# A minibinder against a Linum S-protein homolog

The starting design, an 86-residue minibinder, sat with its second strand paired to a strand of its target, an S-protein homolog from Linum.

Target: MAAVHKNLLPAVVLATALIVMAHPSTQKTIQITNKLSSKILIVHCGCQHVDLGGRTVEIDANYEWSFVPDTFGWSVFRCNLTVEDKRLSLVTFDKAKYHKELNFNYWVVYDDGVYGTDSIGIGERFIGGWK

Starting binder: MLFIIVVEDEEGKLHLYAIKPGDDKEDKLKAIVEDLKGTDIKSIRIWVENLDKHEEDAEAFKSKLRFLLAEMLGQPVTNIELKELN

The two are predicted to dock like this:
Amino acid sequence: MAAVHKNLLPAVVLATALIVMAHPSTQKTIQITNKLSSKILIVHCGCQHVDLGGRTVEIDANYEWSFVPDTFGWSVFRCNLTVEDKRLSLVTFDKAKYHKELNFNYWVVYDDGVYGTDSIGIGERFIGGWK
Amino acid sequence: MLFIIVVEDEEGKLHLYAIKPGDDKEDKLKAIVEDLKGTDIKSIRIWVENLDKHEEDAEAFKSKLRFLLAEMLGQPVTNIELKELN
């Protein structure tokens, strides 16, 4: 009965499924992906109380973090994106927006700027260009 | 006393947790460690409110986390850093 991997179907994963189903359904993941043609991406993200630090993101790589939004100042995450001498500031999560309705919010950096999750969570929409 | 815990896994992903004043610290910490099951942990940063005034408590918290990671996950994580929350 401990063969959880064999029974990823809904009927048989008792204790683990309860923990996973309750926990992942409230957890949020934010992802930033570098799809530039030839450059590295530098990302510096944070929110109230948390500076995640600077991170270099190689072409085709991503950077992501997960958290449970609710009470503790984790209502807005903001990132500064840098490509050489070009910069863009981006709100990557805001619980007052549709972001809180999606468990996965992703942002993709192309040569012309940043694209992000639409309000349905399926497509991408242009967010902004380099400054 | 506020604790913010940032776990970096071996894939470079960050997992953020908070333990607020008034929480049962041990219960919350066990829940955090359980949530990390299946994650290969590279390092952990712990921000502590008023660390300089609570050094003994913060070190005890760090030691409890290391113990639970070893006991519950079999991961003797050594790279755990305490930092002052600003």
């Amino acid at each position: 009965m401990a063969a959880v991997h064999k029974n990823l179907l809904p009927a048989v994963v008792l204790a683990t499924a309860l923990i996973v189903m309750a926990h992942p359904s409230t957890q949020k993941t934010i992802q930033i992906t570098n799809k530039l043609s030839s450059k590295i991406l530098i990302v510096h993200c944070g929110c109230q109380h948390v500076d995640l630090g600077g991170r270099t993101v190689e072409i085709d790589a991503n950077y992501e973090w997960s958290f449970v939004p609710d009470t503790f100042g984790w209502s807005v995450f903001r990132c500064n994106l840098t490509v050489e001498d070009k910069r863009l500031s981006l709100v990557t999560f805001d619980k007052a927006k549709y972001h809180k309705e999606l468990n996965f919010n992703y942002w993709v950096v192309y040569d012309d700027g940043v694209y992000g999750t639409d309000s349905i969570g399926i497509g991408e929409r242009f967010i902004g260009g380099w400054k | 006393m506020l604790f913010i815990i940032v776990v970096e896994d071996e894939e470079g992903k960050l997992h953020l947790y908070a333990i607020k004043p008034g929480d049962d610290k041990e219960d919350k910490l066990k829940a955090i460690v359980e949530d990390l099951k299946g994650t290969d942990i590279k390092s952990i940063r712990i921000w502590v409110e008023n660390l300089d005034k609570h050094e003994e408590d913060a070190e005890a918290f760090k030691s409890k986390l290391r113990f639970l990671l070893a006991e519950m996950l079999g991961q003797p994580v050594t790279n755990i850093e305490l930092k002052e929350l600003n």

Binder Leu14 and Leu16 made backbone hydrogen bonds along that pairing and rested their side chains on target Leu52 and nearby aromatics. Binder Glu8 formed a salt bridge with target Arg55, while Arg45 and Leu85 reached the target's loop running from His49 to Leu52.

None of these binders was made or tested; structures and binding effects alike are computed. Each variant was built on the incumbent, the best design up to that point, and compared with it.

## Glu8 to Arg

Glu8, on the binder's first strand, paired with target Arg55. Changing it to Arg was predicted to be strongly detrimental to binding. The salt bridge gave way to neighbouring positive charges, which presumably repelled each other, and binder Arg45 lost its hydrogen bond to the backbone of target Leu52.

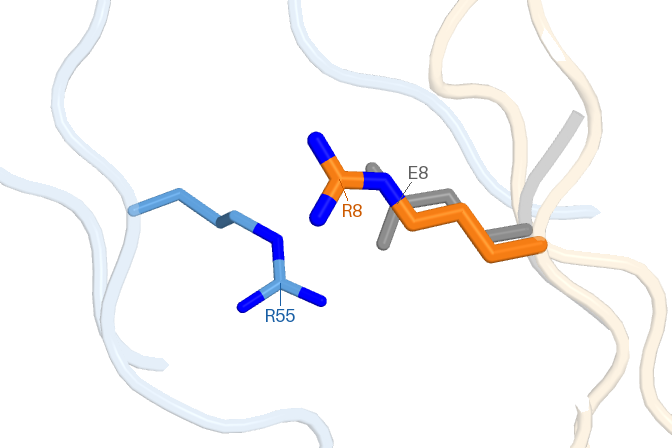
Glu8 to Arg beside target Arg55, with the old side chain gray, the new one orange and target residues blue. Only one of the repeated predictions is pictured each time, with dashes for its possible hydrogen bonds; a bond that most other predictions lack is treated as absent in the text.

## His15 to Ser, Leu16 to Trp, Lys20 to Asn

In the binder, His15 grazed target Ser66, Lys20 lay against Phe72, and Leu16 nestled among Leu52, Trp65, Phe67, Trp74 and Phe77. With Ser15, Trp16 and Asn20, it was predicted to underperform the incumbent by a wide margin. Trp16 additionally reached target Cys47 and Val50, but Asn20 only brushed Phe72, and binder Lys13 lost its salt bridge to Glu64. The indole may have been too bulky, though its effect was not isolated.

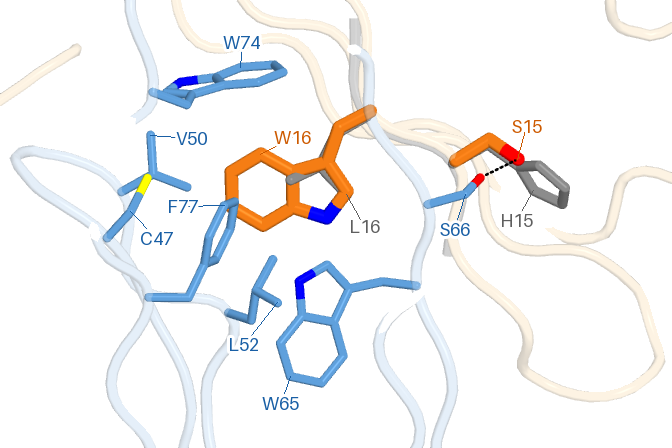
Leu16 to Trp and His15 to Ser, with target Val50, Leu52, Trp65, Ser66 and Trp74.

## Glu11 to Lys, Asp35 to Ala, Leu85 to Met

Binder Glu11, in a loop, had no lasting target contact; helical Asp35 skimmed Gln27, and Leu85 leaned on His49. They became Lys, Ala and Met, and the modelled grip tightened, making this the incumbent. Met85 stayed on His49, Lys11 and Ala35 made no persistent contact, and binder Ile4 picked up target Trp74. These small shifts did not reveal which change mattered.

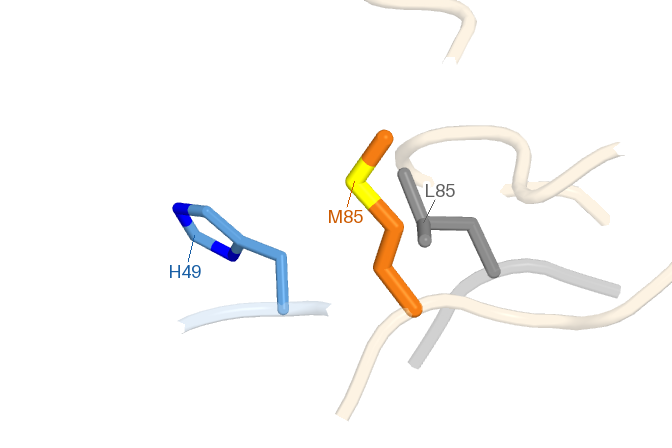
Leu85 to Met beside target His49.

## Glu8 to Ile

Replacing Glu8, still paired with target Arg55, with Ile was computed to harm binding. Ile8 found no stable partner, and binder Arg45 lost its hydrogen bonds to the backbone of target Asp51 and Leu52. A hydrocarbon side chain evidently could not substitute for the charge pair.

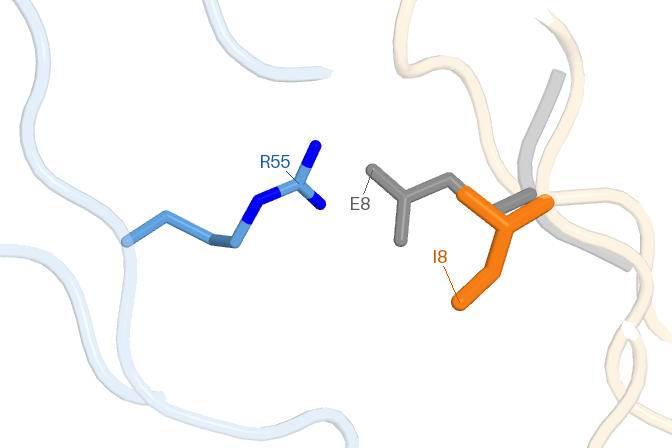
Glu8 to Ile beside target Arg55.

## Glu8 to Lys

With Lys in place of the Glu8 that bridged to target Arg55, the binder was expected to fall short of the incumbent. Like charges again sat together, and Arg45 lost the same bonds as with Ile. The missing salt bridge was the likely common cause; the contacts did not explain why Arg had cost more.

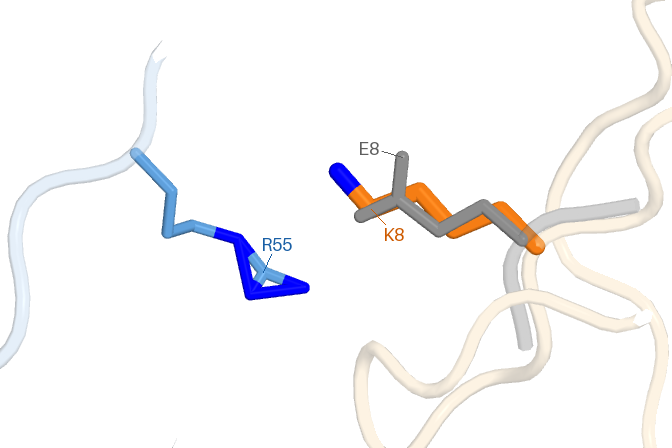
Glu8 to Lys beside target Arg55.

## Leu14 to Pro

Binder Leu14 touched target Leu52, Tyr63 and Trp65 and made backbone hydrogen bonds with Glu64 and Ser66. It was changed to Pro, and the predicted hold loosened sharply. Pro14 kept those side-chain neighbours but lost the bond to Glu64, while Arg45 let go of target Leu52. Proline has no amide hydrogen to donate, which probably disrupted the strand pairing.

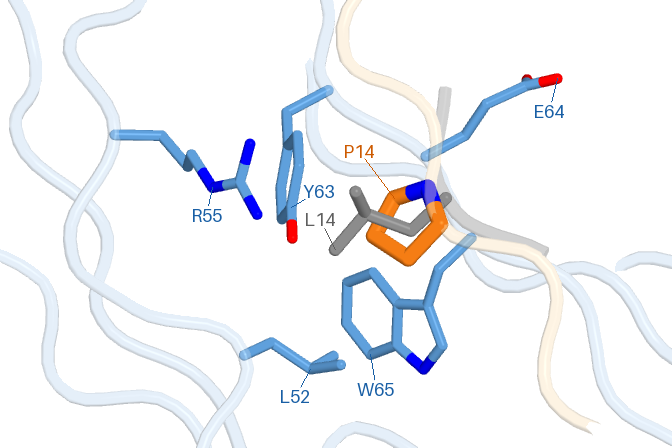
Leu14 to Pro among target Leu52, Tyr63, Glu64 and Trp65.

## Leu14 to Ala, Leu16 to Glu, Arg45 to Phe

Both binder leucines lay on target Leu52 and Trp65, and Arg45 bonded to the backbone of Asp51 and Leu52. The combination of Ala14, Glu16 and Phe45 was predicted to be highly damaging. No reliable bound arrangement emerged. Reduced packing, a carboxylate among aromatics and lost hydrogen bonds could each have contributed.

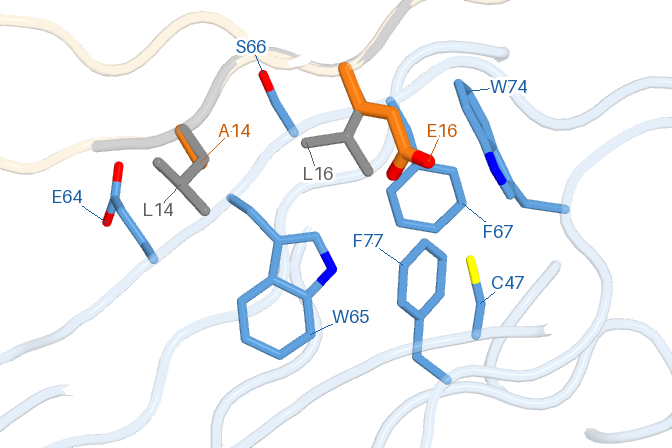
Leu16 to Glu and Leu14 to Ala, superimposed on the earlier design's pose, near target Trp65, Phe67, Trp74 and Phe77.

## Leu16 to His

Binder Leu16 occupied the pocket lined by target Leu52, Trp65, Phe67, Trp74 and Phe77. With His there, computed binding fell far behind the incumbent's, and the binder could not be placed with confidence. A polar ring probably suited this greasy pocket poorly.

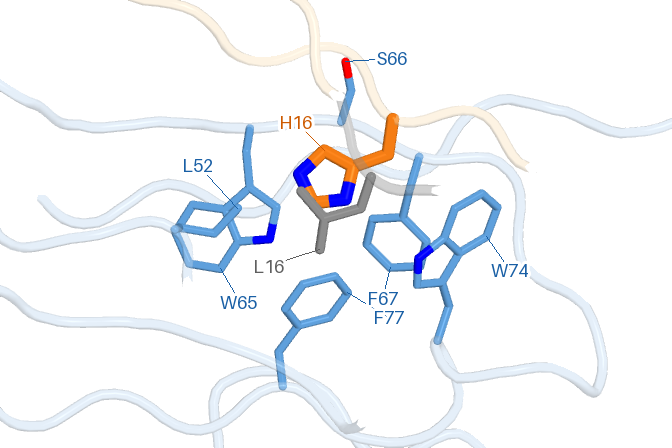
Leu16 to His among target Leu52, Trp65, Phe67, Trp74 and Phe77.

## Trp47 to Phe

Trp47, on the binder's third strand, rested against target Val50 and Asp51. It was changed to Phe, which strengthened the predicted grip and gave a new incumbent. Phe47 kept Val50 and released Asp51, while the binder's terminal Asn86 gained a backbone hydrogen bond with target His49. The smaller ring may have let the tail settle against that loop.

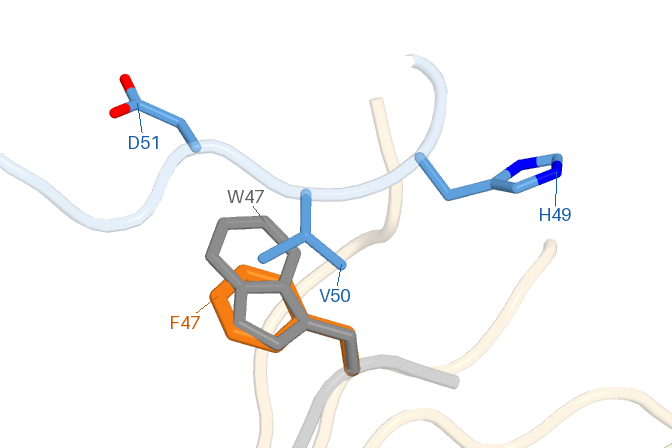
Trp47 to Phe beside target His49, Val50 and Asp51.

## Leu16 to Gln

Binder Leu16 now contacted target Leu52, Trp65 and Phe77. Changing it to Gln was modelled as very unfavorable for binding, and left no dependable pose. Burying an amide without hydrogen-bond partners was the likely cost.

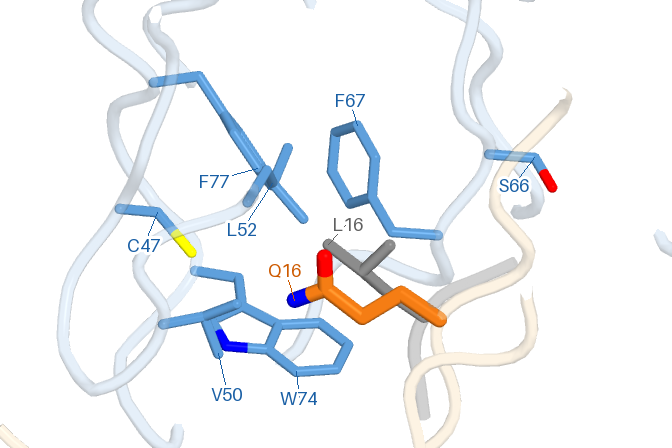
Leu16 to Gln near target Leu52, Phe67, Trp74 and Phe77.

## Ile4 to Gln, Glu8 to Phe, Leu14 to Phe

Binder Ile4 touched target Val50, Glu8 paired with Arg55, and Leu14 lay against Leu52, Tyr63 and Trp65. With Gln4, Phe8 and Phe14, the binder was predicted to do much worse than the incumbent. Its placement was uncertain. Removing Glu8 had already proved costly, but the other changes could not be judged separately.

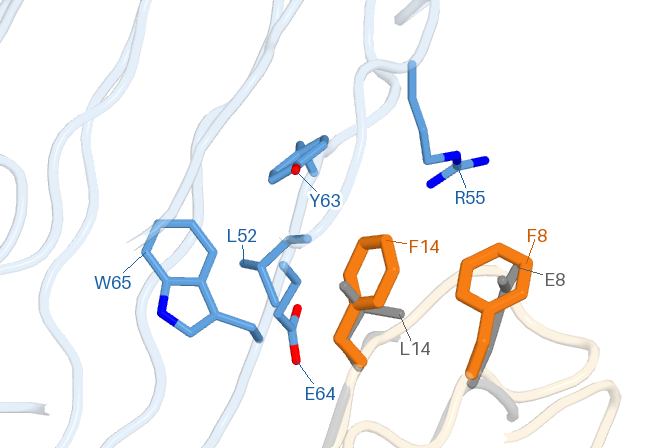
Leu14 to Phe and Glu8 to Phe near target Leu52, Arg55, Tyr63 and Trp65.

## Leu16 to Ala

Binder Leu16, seated against target Leu52, Trp65 and Phe77, was trimmed to Ala. The computed grip weakened greatly. Ala16 retained the backbone bond to Ser66 and, like binder Ala18, touched Trp74, but it lost leucine's packing partners. Strand pairing apparently could not compensate for an underfilled pocket.

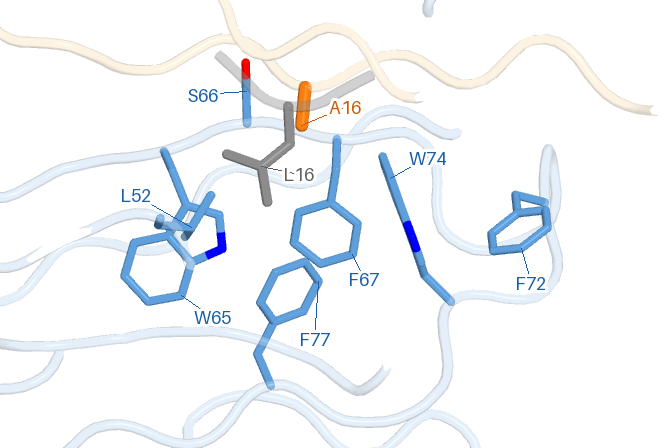
Leu16 to Ala among target Leu52, Trp65, Trp74 and Phe77.

## Val6 to Ile, His15 to Met, Leu16 to Glu

Binder Val6 met target Leu52, His15 brushed Ser66, and Leu16 filled its pocket. Introducing Ile6, Met15 and Glu16 was expected to impair binding severely. No convincing complex resulted. Given the single changes at position 16, a buried charge was the leading suspect, though it was never tested alone.

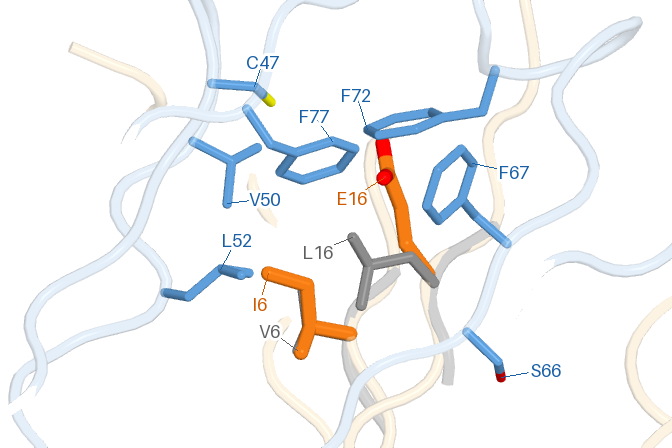
Leu16 to Glu and Val6 to Ile, overlaid on the earlier design's pose, near target Val50, Leu52, Phe67 and Phe77.

## Leu14 to Met, Leu16 to Asn, Arg45 to Phe

All three original binder residues contacted target Leu52, the leucines by packing and Arg45 by a hydrogen bond to its backbone. The variant with Met14, Asn16 and Phe45 trailed the incumbent badly in predicted binding. It had no trustworthy pose. Polar Asn16 plausibly behaved like Gln, but the blame could not be apportioned.

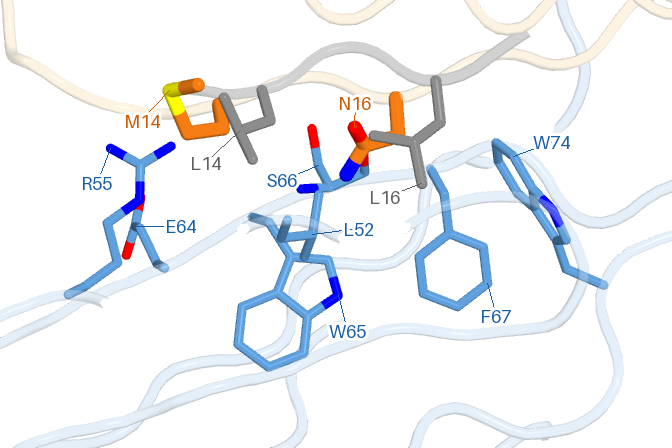
Leu16 to Asn and Leu14 to Met near target Leu52, Trp65, Phe67 and Trp74.

## Lys13 to Pro

Lys13, on the binder's pairing strand, lay against target Glu64. It became Pro, and the modelled hold slackened drastically. Pro13 still touched Glu64, and binder His15 and Ala18 even gained contacts with Ser66 and Trp74, respectively. The contacts therefore did not explain the result; proline may have strained the strand.

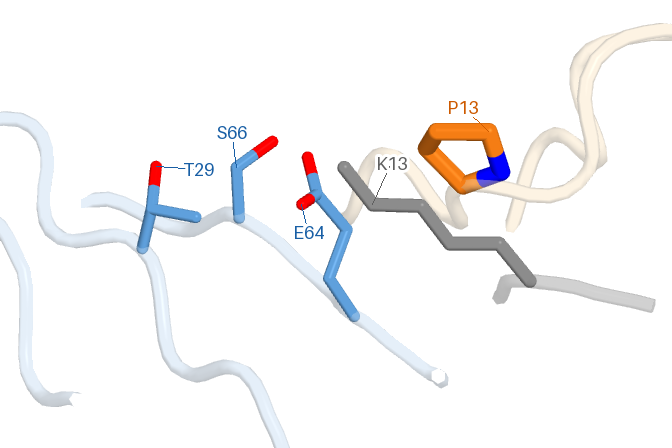
Lys13 to Pro near target Thr29, Glu64 and Ser66.

## Glu8 to Ala

Shortening binder Glu8, the partner of target Arg55, to Ala was predicted to be detrimental. Ala8 made no lasting target contact, and nothing else was lost. This was the cleanest indication that the salt bridge itself mattered.

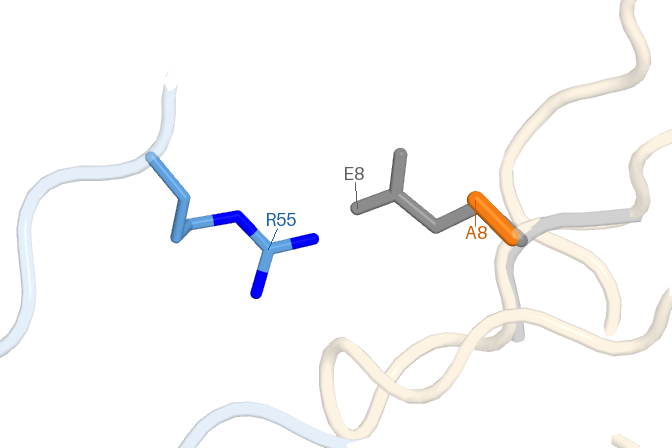
Glu8 to Ala beside target Arg55.

## Ile4 to Leu, Leu14 to Gln, Tyr17 to Phe

Binder Ile4 touched target Val50, Leu14 lay on Leu52, Tyr63 and Trp65, and Tyr17 had no regular contact. With Leu4, Gln14 and Phe17, the binder was computed to underperform the incumbent. Leu4 added His49 and Trp74, while Phe17 remained uninvolved. Gln14 preserved the strand pairing and hydrogen-bonded to Arg55, Tyr63 and the Leu52 backbone, but lost Trp65. Those bonds perhaps failed to repay the lost nonpolar packing, although no change was isolated.

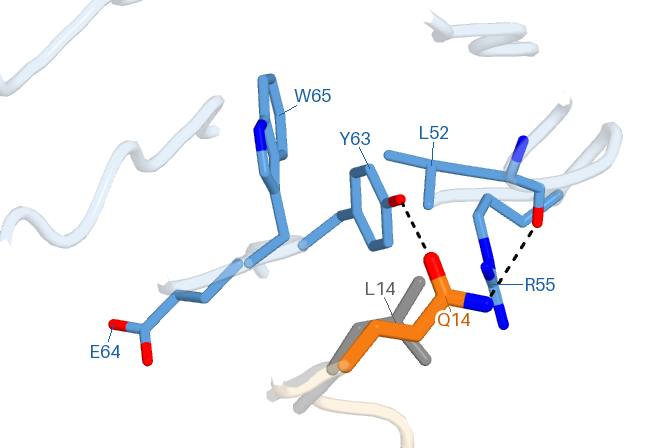
Leu14 to Gln among target Leu52, Arg55, Tyr63 and Trp65.

## The final design and what the target wants

The best design was the Trp47 to Phe variant, which also carried Glu11 to Lys, Asp35 to Ala and Leu85 to Met. It had a confidently modelled interface and was predicted to bind far better than the start.

Final binder: MLFIIVVEDEKGKLHLYAIKPGDDKEDKLKAIVEALKGTDIKSIRIFVENLDKHEEDAEAFKSKLRFLLAEMLGQPVTNIELKEMN

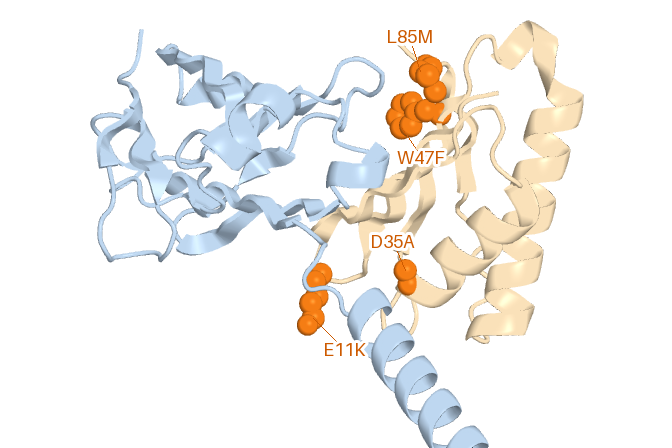
The final complex, with the target pale blue, the binder pale orange and side chains differing from the start as orange spheres.

The predictions favored a binder strand paired with target Glu64 and Ser66, with no proline at position 13 or 14. Binder position 16 called for a medium-sized hydrophobic side chain against target Leu52, Trp65 and Phe77: Leu beat smaller and polar replacements, and combinations containing Trp or Glu also fared badly. Leu was likewise preferred at 14, though only Pro was tried there alone. Position 8 needed an acidic partner for target Arg55, with neutral and positive replacements both disfavored.

Around this core, the best model retained binder Ile4 on target Val50, and Val6 and Arg45 on Leu52, none of them tested singly. The predicted gains came from changes outside the pairing strand, favoring Phe over Trp at binder position 47 beside target Val50, with Met85 and the Asn86 backbone lying against His49.